Shaping a nanobody against a bacterial thioredoxin-like protein

The nanobody covers a largely hydrophobic patch, made of a short helix and nearby loops, on a bacterial thioredoxin-like fold domain-containing protein. All structures and binding outcomes here come from prediction, and none has been measured.

The target sequence, possibly a single domain of the protein, is: MVEIKILGPGCSKCKVTESQVRRVVSELNRSDISIIKVDKIEEIMKYNIMSTPALVINGIVKSVGRVPSTEQIIHFINEAS

The starting nanobody is: QVQLAESGGGLVQAGGSLRLSCAASGRSFTMGMIGWFRQAPGKERDFVAGIILGEGSLYYADSVKGRFTITRDNYKNTLYLQMDSLKPEDTAVYYCKGAFLIIETGEPIDVWGQGTLVTVSS

Co-folded model of the target and the binder:
């Protein structure tokens, strides 16, 4: 079971990151992956992160302040599996 | 490590203005995100306004849009909340919260201030 949280209040990088993650997950065709968007700044501020977008997988922060590549997203998912 | 101190609270008549300050102090750090929250008596702590400093993006709760403005003083590591057209419903203890990076260690930390009381009388 892989839980992916996408932290972002709606910036352009946040939208691209969400799109990239959803595309990768769709292409993996796995039933054990969930995606949760955290888009309220007050909720994002509860994480110990410096900027958005952020990618948190199974509670572990994997990327902060950038759009991760498709290859990085696949790697993070495989690493969590 | 890093401390936040709020100031500028007080008693003001409805329709009046106040400016709150949130001063960050400590050893070598970078501010990443910082925001204002408030807690009225018997209520939960609610988001008021915030900034993601790397992007410069500003975020405001709907209840304060057009009335409250975030500004900052880069030389003093201080964030301000300009509160105009104050209403009795704005009465609360106002807190700042920030996310910081400790330069020497690369450690991200988050910090709450102690709070400053704002009372708006009708």
């Amino acid at each position: 079971m892989v839980e992916i949280k996408i932290l972002g209040p709606g910036c352009s990088k946040c939208k691209v990151t969400e799109s990239q993650v959803r595309r990768v997950v769709s292409e993996l065709n796995r039933s054990d992956i969930s995606i949760i968007k955290v888009d309220k700044i007050e909720e994002i501020m509860k994480y110990n992160i410096m900027s958005t977008p952020a990618l948190v997988i199974n509670g572990i922060v994997k990327s902060v302040g950038r759009v991760p590549s498709t290859e990085q997203i696949i790697h993070f998912i495989n690493e969590a599996s | 490590q890093v401390q936040l101190a709020e100031s500028g609270g007080g008693l003001v008549q409805a329709g009046g203005s106040l400016r709150l300050s949130c001063a960050a102090s400590g050893r070598s750090f970078t501010m990443g995100m910082i925001g204002w929250f408030r807690q009225a008596p018997g209520k939960e702590r609610d988001f008021v306004a915030g900034i993601i400093l790397g992007e410069g993006s500003l975020y405001y709760a709907d209840s304060v849009k057009g009335r409250f403005t975030i500004t900052r003083d880069n030389y003093k590591n201080t964030l301000y909340l300009q509160m105009d057209s104050l209403k009795p419903e704005d009465t609360a203890v106002y807190y700042c919260k920030g996310a910081f990076l400790i330069i020497e260690t690369g450690e991200p930390i988050d910090v709450w201030g102690q709070g400053t009381l704002v009372t708006v009388s009708s």

The target's helix presents I41, E42, I44 and M45, while its loops supply P9, C11 and the stretch N48, I49, M50, S51 and T52. Numbering is sequential along each chain and follows no antibody scheme. Below, residues belong to the nanobody unless marked as the target's. Each candidate is made from the working design, the best one so far.

The first candidate carries G35V in CDR1, where glycine only grazes target M45. Compared with the starting nanobody, its predicted binding is better. Valine rests against target I41 and M45, probably filling a space beside the helix, although M33 loses target I44 and F37 loses target M45. G35V enters the working design.

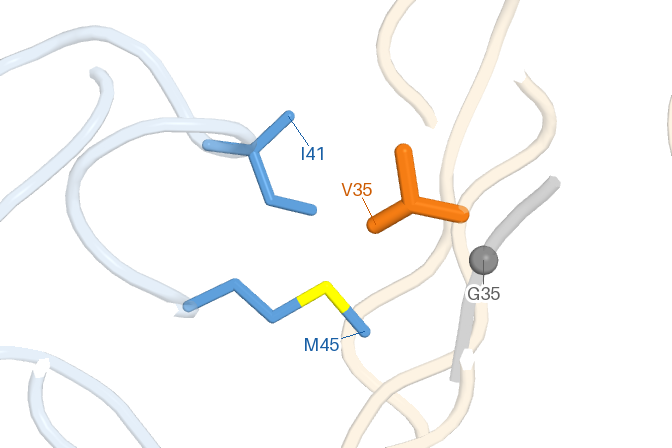
G35V is shown beside target I41 and M45, with the old side chain gray, the new one orange and target residues blue. Dashes in these pictures mark polar contacts in a single prediction; the description keeps to bonds found in a majority of the models.

In T30S/I34V/G54S, the old CDR1 residues T30 and I34 brush target M50 and M45 respectively, and G54 in CDR2 has no steady partner. When modeled, the set appears to leave binding about the same. S54 gains a hydrogen bond to target S51 and M33 regains target I44, with no evident net benefit. The working design stays as it is.

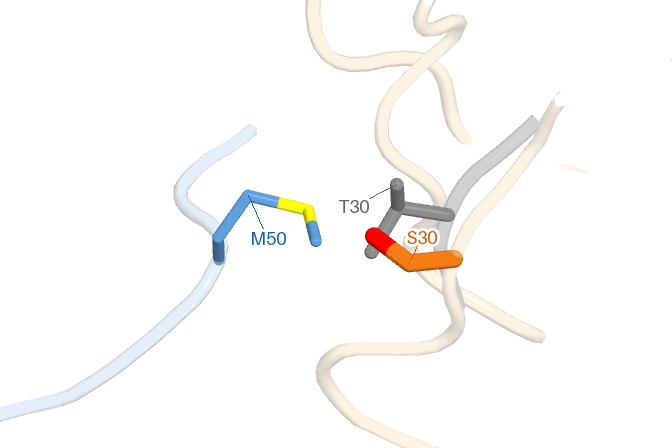
T30S is shown with target M50.

L101R/P108V/D110S changes CDR3, where L101 lies against target M50, P108 meets target N48, and D110 skims target M45 and N48. Once these mutations are made, the predicted interaction is strengthened. R101 keeps target M50, V108 spans target N48, I49 and M50, S110 hydrogen-bonds to target N48, and I52 gains target S51. A closer fit along this loop may explain the gain, though no single mutation can claim it. All three are kept.

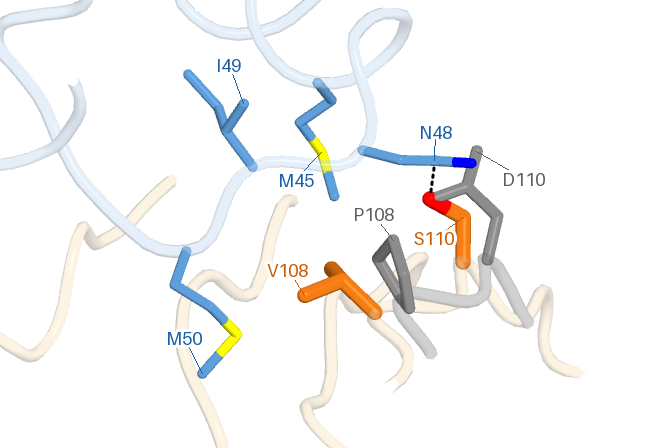
P108V and D110S are shown with target M45, N48, I49 and M50.

T30I replaces a threonine that now rests on target M50. Its computed binding is judged about equal to the working design's. Isoleucine touches the same methionine, so extra hydrophobicity alone seems to add little here. It is not adopted.

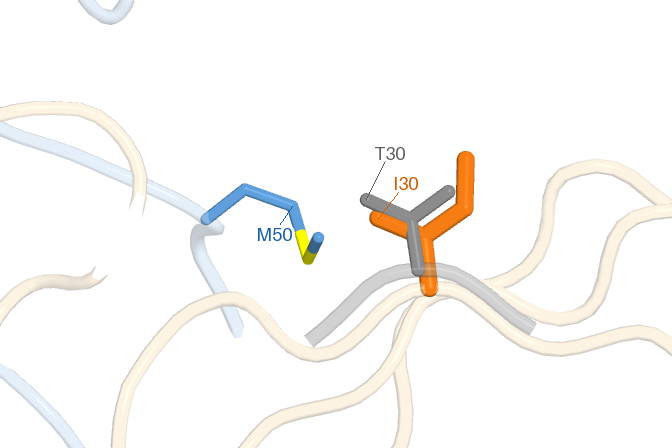
T30I is shown with target M50.

I52F/Y59S/F100R alters I52, which nestles among target P9, I41, S51 and T52, along with Y59 on target P9 and F100 at the edge of target M50. In the model, it appears to impair binding severely. No reliable bound arrangement emerges, so new contacts cannot be read. Phenylalanine may crowd the space isoleucine fits, and serine may leave the target's proline uncovered. The candidate is dropped.

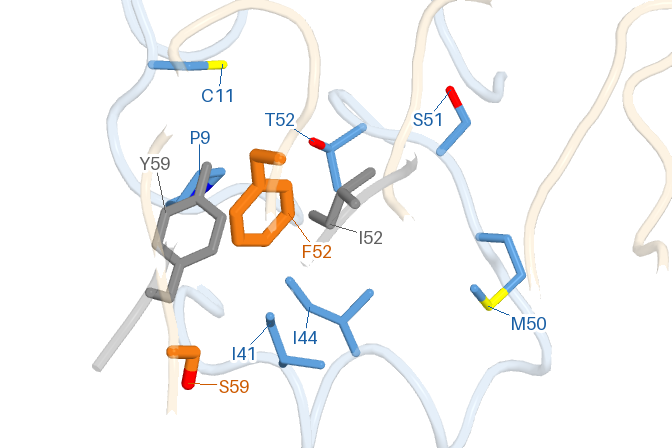
I52F and Y59S are shown with target residues including P9, I41, S51 and T52.

In M33F/V35F/Y59K/S110Y, the old M33 touches target M45, I49, M50 and S51, V35 meets the target's helix, Y59 covers target P9, and S110 bonds to target N48. With these mutations, the predicted interaction is badly undermined, and the nanobody cannot be placed with confidence. Three new aromatic rings may be too much bulk for this interface. None of the mutations is kept.

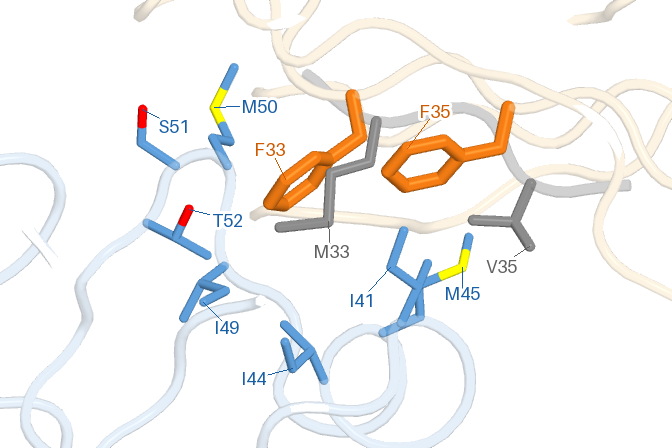
M33F and V35F are shown with target residues including I41, M45, I49 and M50.

I51T/Y59A/I109V/S110A trims the same Y59 and S110, plus I51 and I109, which lightly touch target I41 and N48 respectively. Set against the working design, its predicted binding is far worse. A59 meets target I41 instead of P9, and the hydrogen bond to target N48 disappears. V35 and F47 also lose target I41, and V108 loses target I49, suggesting a general loosening. The set is discarded.

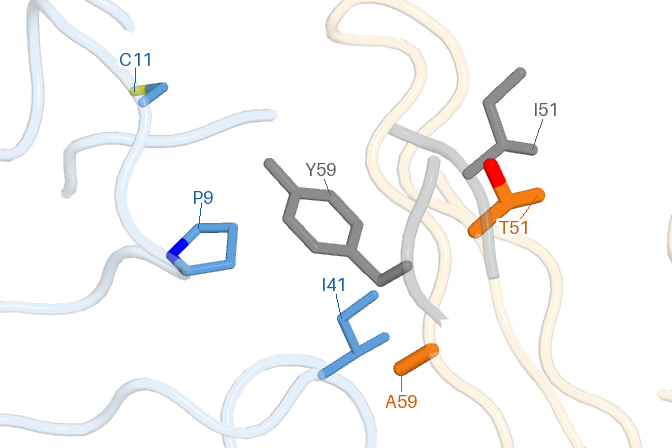
Y59A and I51T are shown with target P9, C11 and I41.

I51V/Y59R/F100W changes the tyrosine on target P9 and two residues that skim target I41 and M50. Modeling suggests that it greatly impairs binding. R59 reaches target P9 and I41, V51 and W100 stay marginal, and M33 loses target S51. These contacts hardly explain so large a drop, though a flat ring may suit proline better than arginine does. The working design is unchanged.

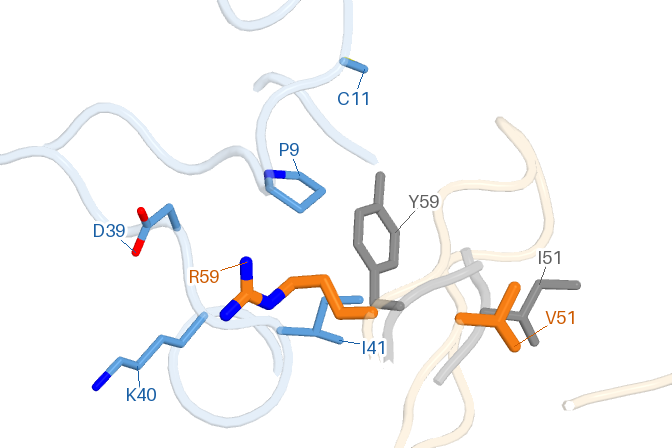
Y59R and I51V are shown with target P9, C11, D39, K40 and I41.

T30I/M33I/V35G/G54S acts on T30 at target M50, M33 across target M45 and I49 through S51, V35 at target I41 and M45, and the unpartnered G54. Once it is made, the modeled interaction is strengthened. I33 keeps methionine's partners and adds target I41, F37 regains target M45, I30 rests on target M50, and S54 hydrogen-bonds to target S51. Branched I33 may take over valine's job on the helix, making glycine acceptable again at 35, but its share is not isolated. All four mutations pass into the working design.

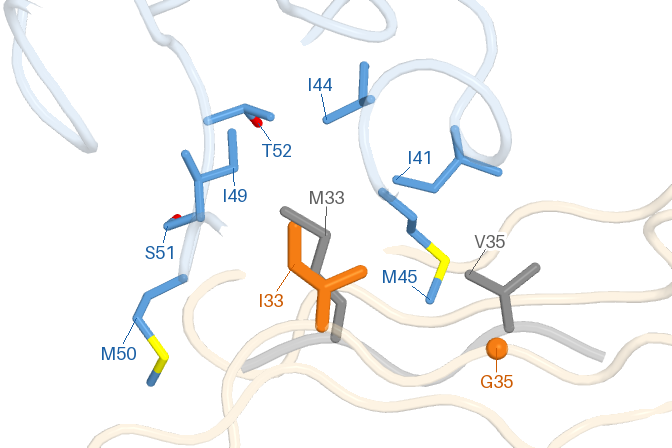
M33I and V35G are shown with target residues including I41, M45, I49, M50 and S51.

L58T changes a CDR2 residue with no lasting target contact. Its predicted binding is judged roughly equivalent. Threonine finds no partner either, which probably explains the indifference, and L58 stays.

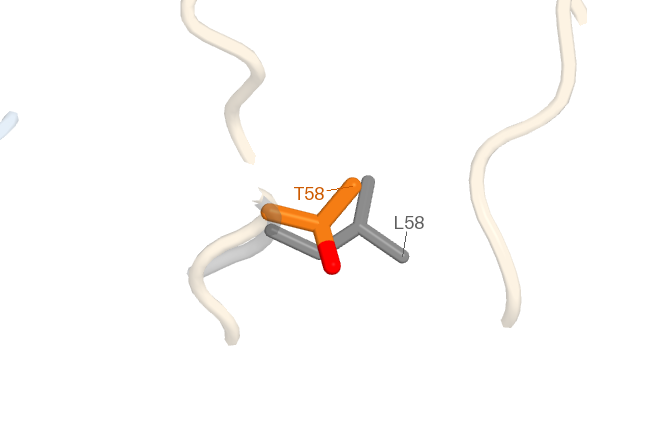
L58T is shown, with no target residue near enough to draw.

In I30W/I33L/I109V/S110D, the old I30 lies on target M50, I33 bridges the target's helix and loop, I109 has no steady partner, and S110 bonds to target N48. The modeled combination appears to weaken binding sharply and yields no trustworthy complex. Tryptophan's bulk, leucine's different branching or aspartate's charge could each be responsible. It is set aside.

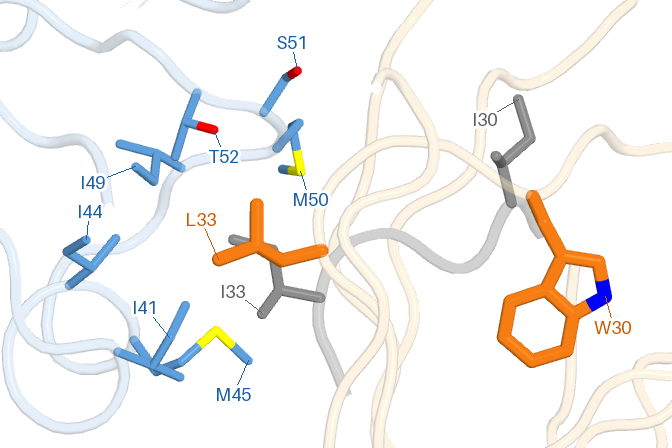
I33L and I30W are shown with target residues including I41, M45 and M50.

I33M/R101L/V108P restores three starting residues, replacing the bridging I33, R101 on target M50, and V108 on target N48 and M50. With these reversions, the predicted interaction is greatly undermined. M33 touches target I44 instead of I41, L101 only grazes target M50, P108 offers just a backbone hydrogen bond to target N48, and I52 loses target T52. Thinner hydrophobic cover of target I41 and M50 is a plausible cause. The reversions are not kept.

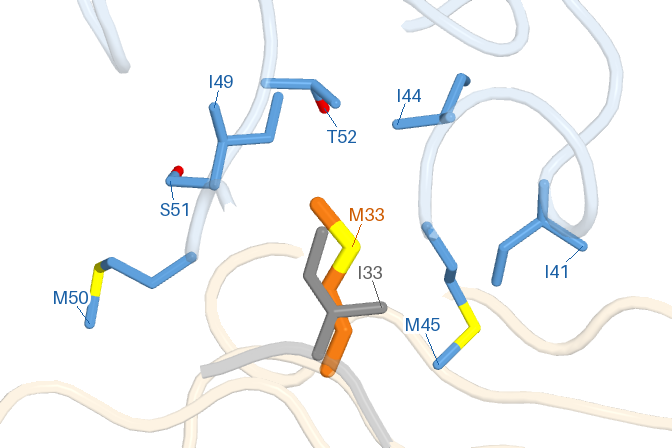
I33M is shown with target residues including I41, I44, M45 and M50.

V108L lengthens the side chain lying against target N48 and M50. Compared with the working design, its computed binding is worse. Leucine keeps target M50 but trades packing against target N48 for a backbone hydrogen bond. Compact, beta-branched valine seems to fit this loop better, and it remains.

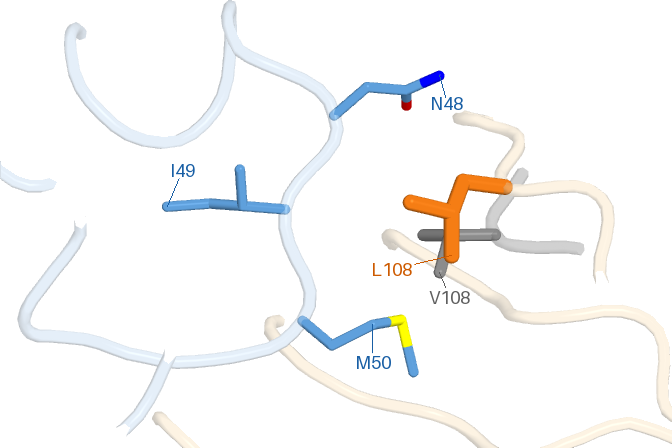
V108L is shown with target N48, I49 and M50.

I30T/K97Q/I109L/S110F replaces I30 on target M50, K97 on target M45, the unpartnered I109, and S110 at target N48. In the model, it appears to impair binding. T30 and Q97 barely reach their methionines, while F110 lies against target M45 and N48 without the hydrogen bond. The new ring apparently fails to repay those losses, and the working design stands.

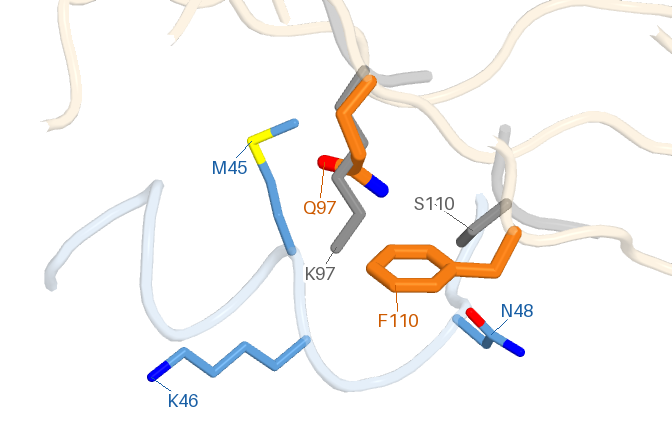
S110F and K97Q are shown with target M45, K46 and N48.

R101V changes the arginine lying along target M50. Once it is made, the predicted interaction is weakened. Valine still touches that methionine, so the contacts do not explain the result, though arginine's reach or charge may matter. R101 is retained.

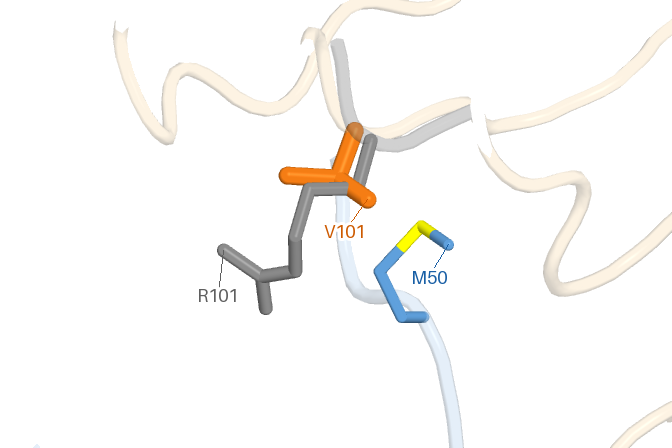
R101V is shown with target M50.

G35Q adds a side chain where glycine just brushes target M45. Its predicted binding is judged far worse, and no dependable bound structure results. Since valine helped here earlier, alongside M33, the likely trouble is glutamine's length and polarity in a hydrophobic space that I33 may now partly fill. G35 stays.

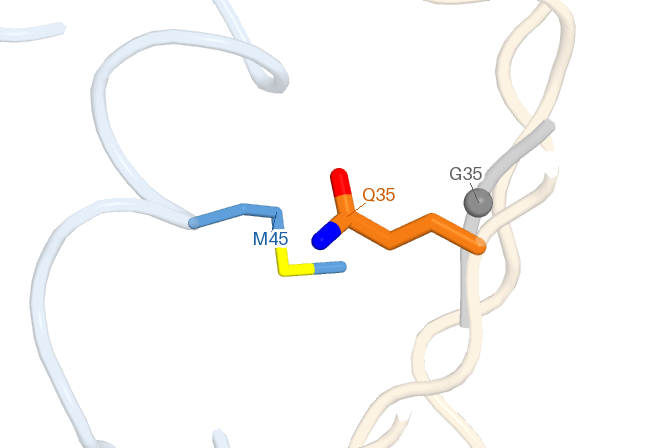
G35Q is shown with target M45.

G32W/E55D/F100Y alters only glancing contacts: G32 and F100 with target M50, and E55 with target C11, S51 and T52. When modeled, it appears to impair binding heavily. W32 spreads over target I44 and I49 through T52 and hydrogen-bonds to the backbone of target I49. However, I33 loses target I49, M50 and S51, and D55 and Y100 have no steady partners. Tryptophan may be displacing a better-fitting neighbor, so added contacts need not mean progress. The candidate is dropped.

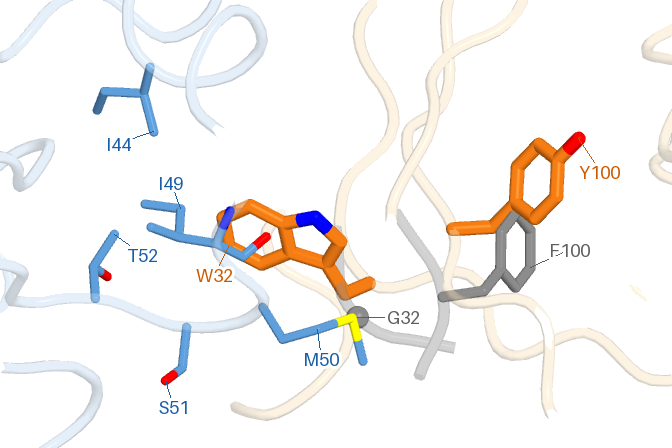
G32W and F100Y are shown with target I44, I49, M50, S51 and T52.

In I30L/A99D/S110F, the old I30 rests on target M50, A99 skims target I49 and M50, and S110 bonds to target N48. With these mutations, the predicted interaction is severely undermined, leaving the nanobody's placement uncertain. Aspartate may bury a charge beside hydrophobic residues, and phenylalanine lacks serine's hydroxyl, but the effects cannot be separated. The set is not adopted.

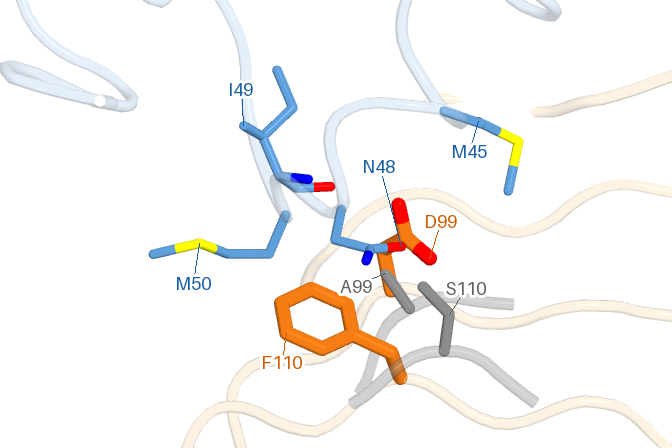
A99D and S110F are shown with target M45, N48, I49 and M50.

The best design overall is T30I/M33I/G54S/L101R/P108V/D110S. It is predicted to bind far better than the start, with moderate confidence in its interface. Its sequence is: QVQLAESGGGLVQAGGSLRLSCAASGRSFIMGIIGWFRQAPGKERDFVAGIILSEGSLYYADSVKGRFTITRDNYKNTLYLQMDSLKPEDTAVYYCKGAFRIIETGEVISVWGQGTLVTVSS

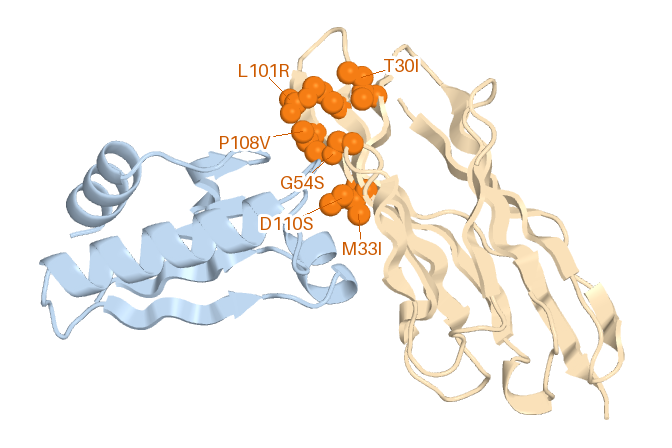
The whole final complex is shown with the target pale blue, the nanobody pale orange and side chains that differ from the start as orange spheres.

For this target, the predictions favor closely fitted hydrophobic cover of its I41, M45 and M50. Isoleucine at nanobody position 33 reaches all of these, while framework F37 and F47 and the long K97 side chain line the target's helix. Around target M50, compact V108 and long R101 each outperform a single substitution, whereas position 30 accepts threonine or isoleucine. I52 and aromatic Y59 cover target P9, and every candidate lacking Y59 fares far worse, though always with other mutations present. Small serines at 54 and 110 supply hydrogen bonds to target S51 and N48, without a separately established benefit.

The predictions disfavor glutamine at 35, leucine at 108 and valine at 101. Less certainly, because the mutations come in groups, they argue against large rings at 32, 33, 35 or 52 and aspartate at 99 or 110. They favor moderately sized, branched side chains at the center, chosen to fit with their neighbors, and small polar ones facing the target's polar loop residues.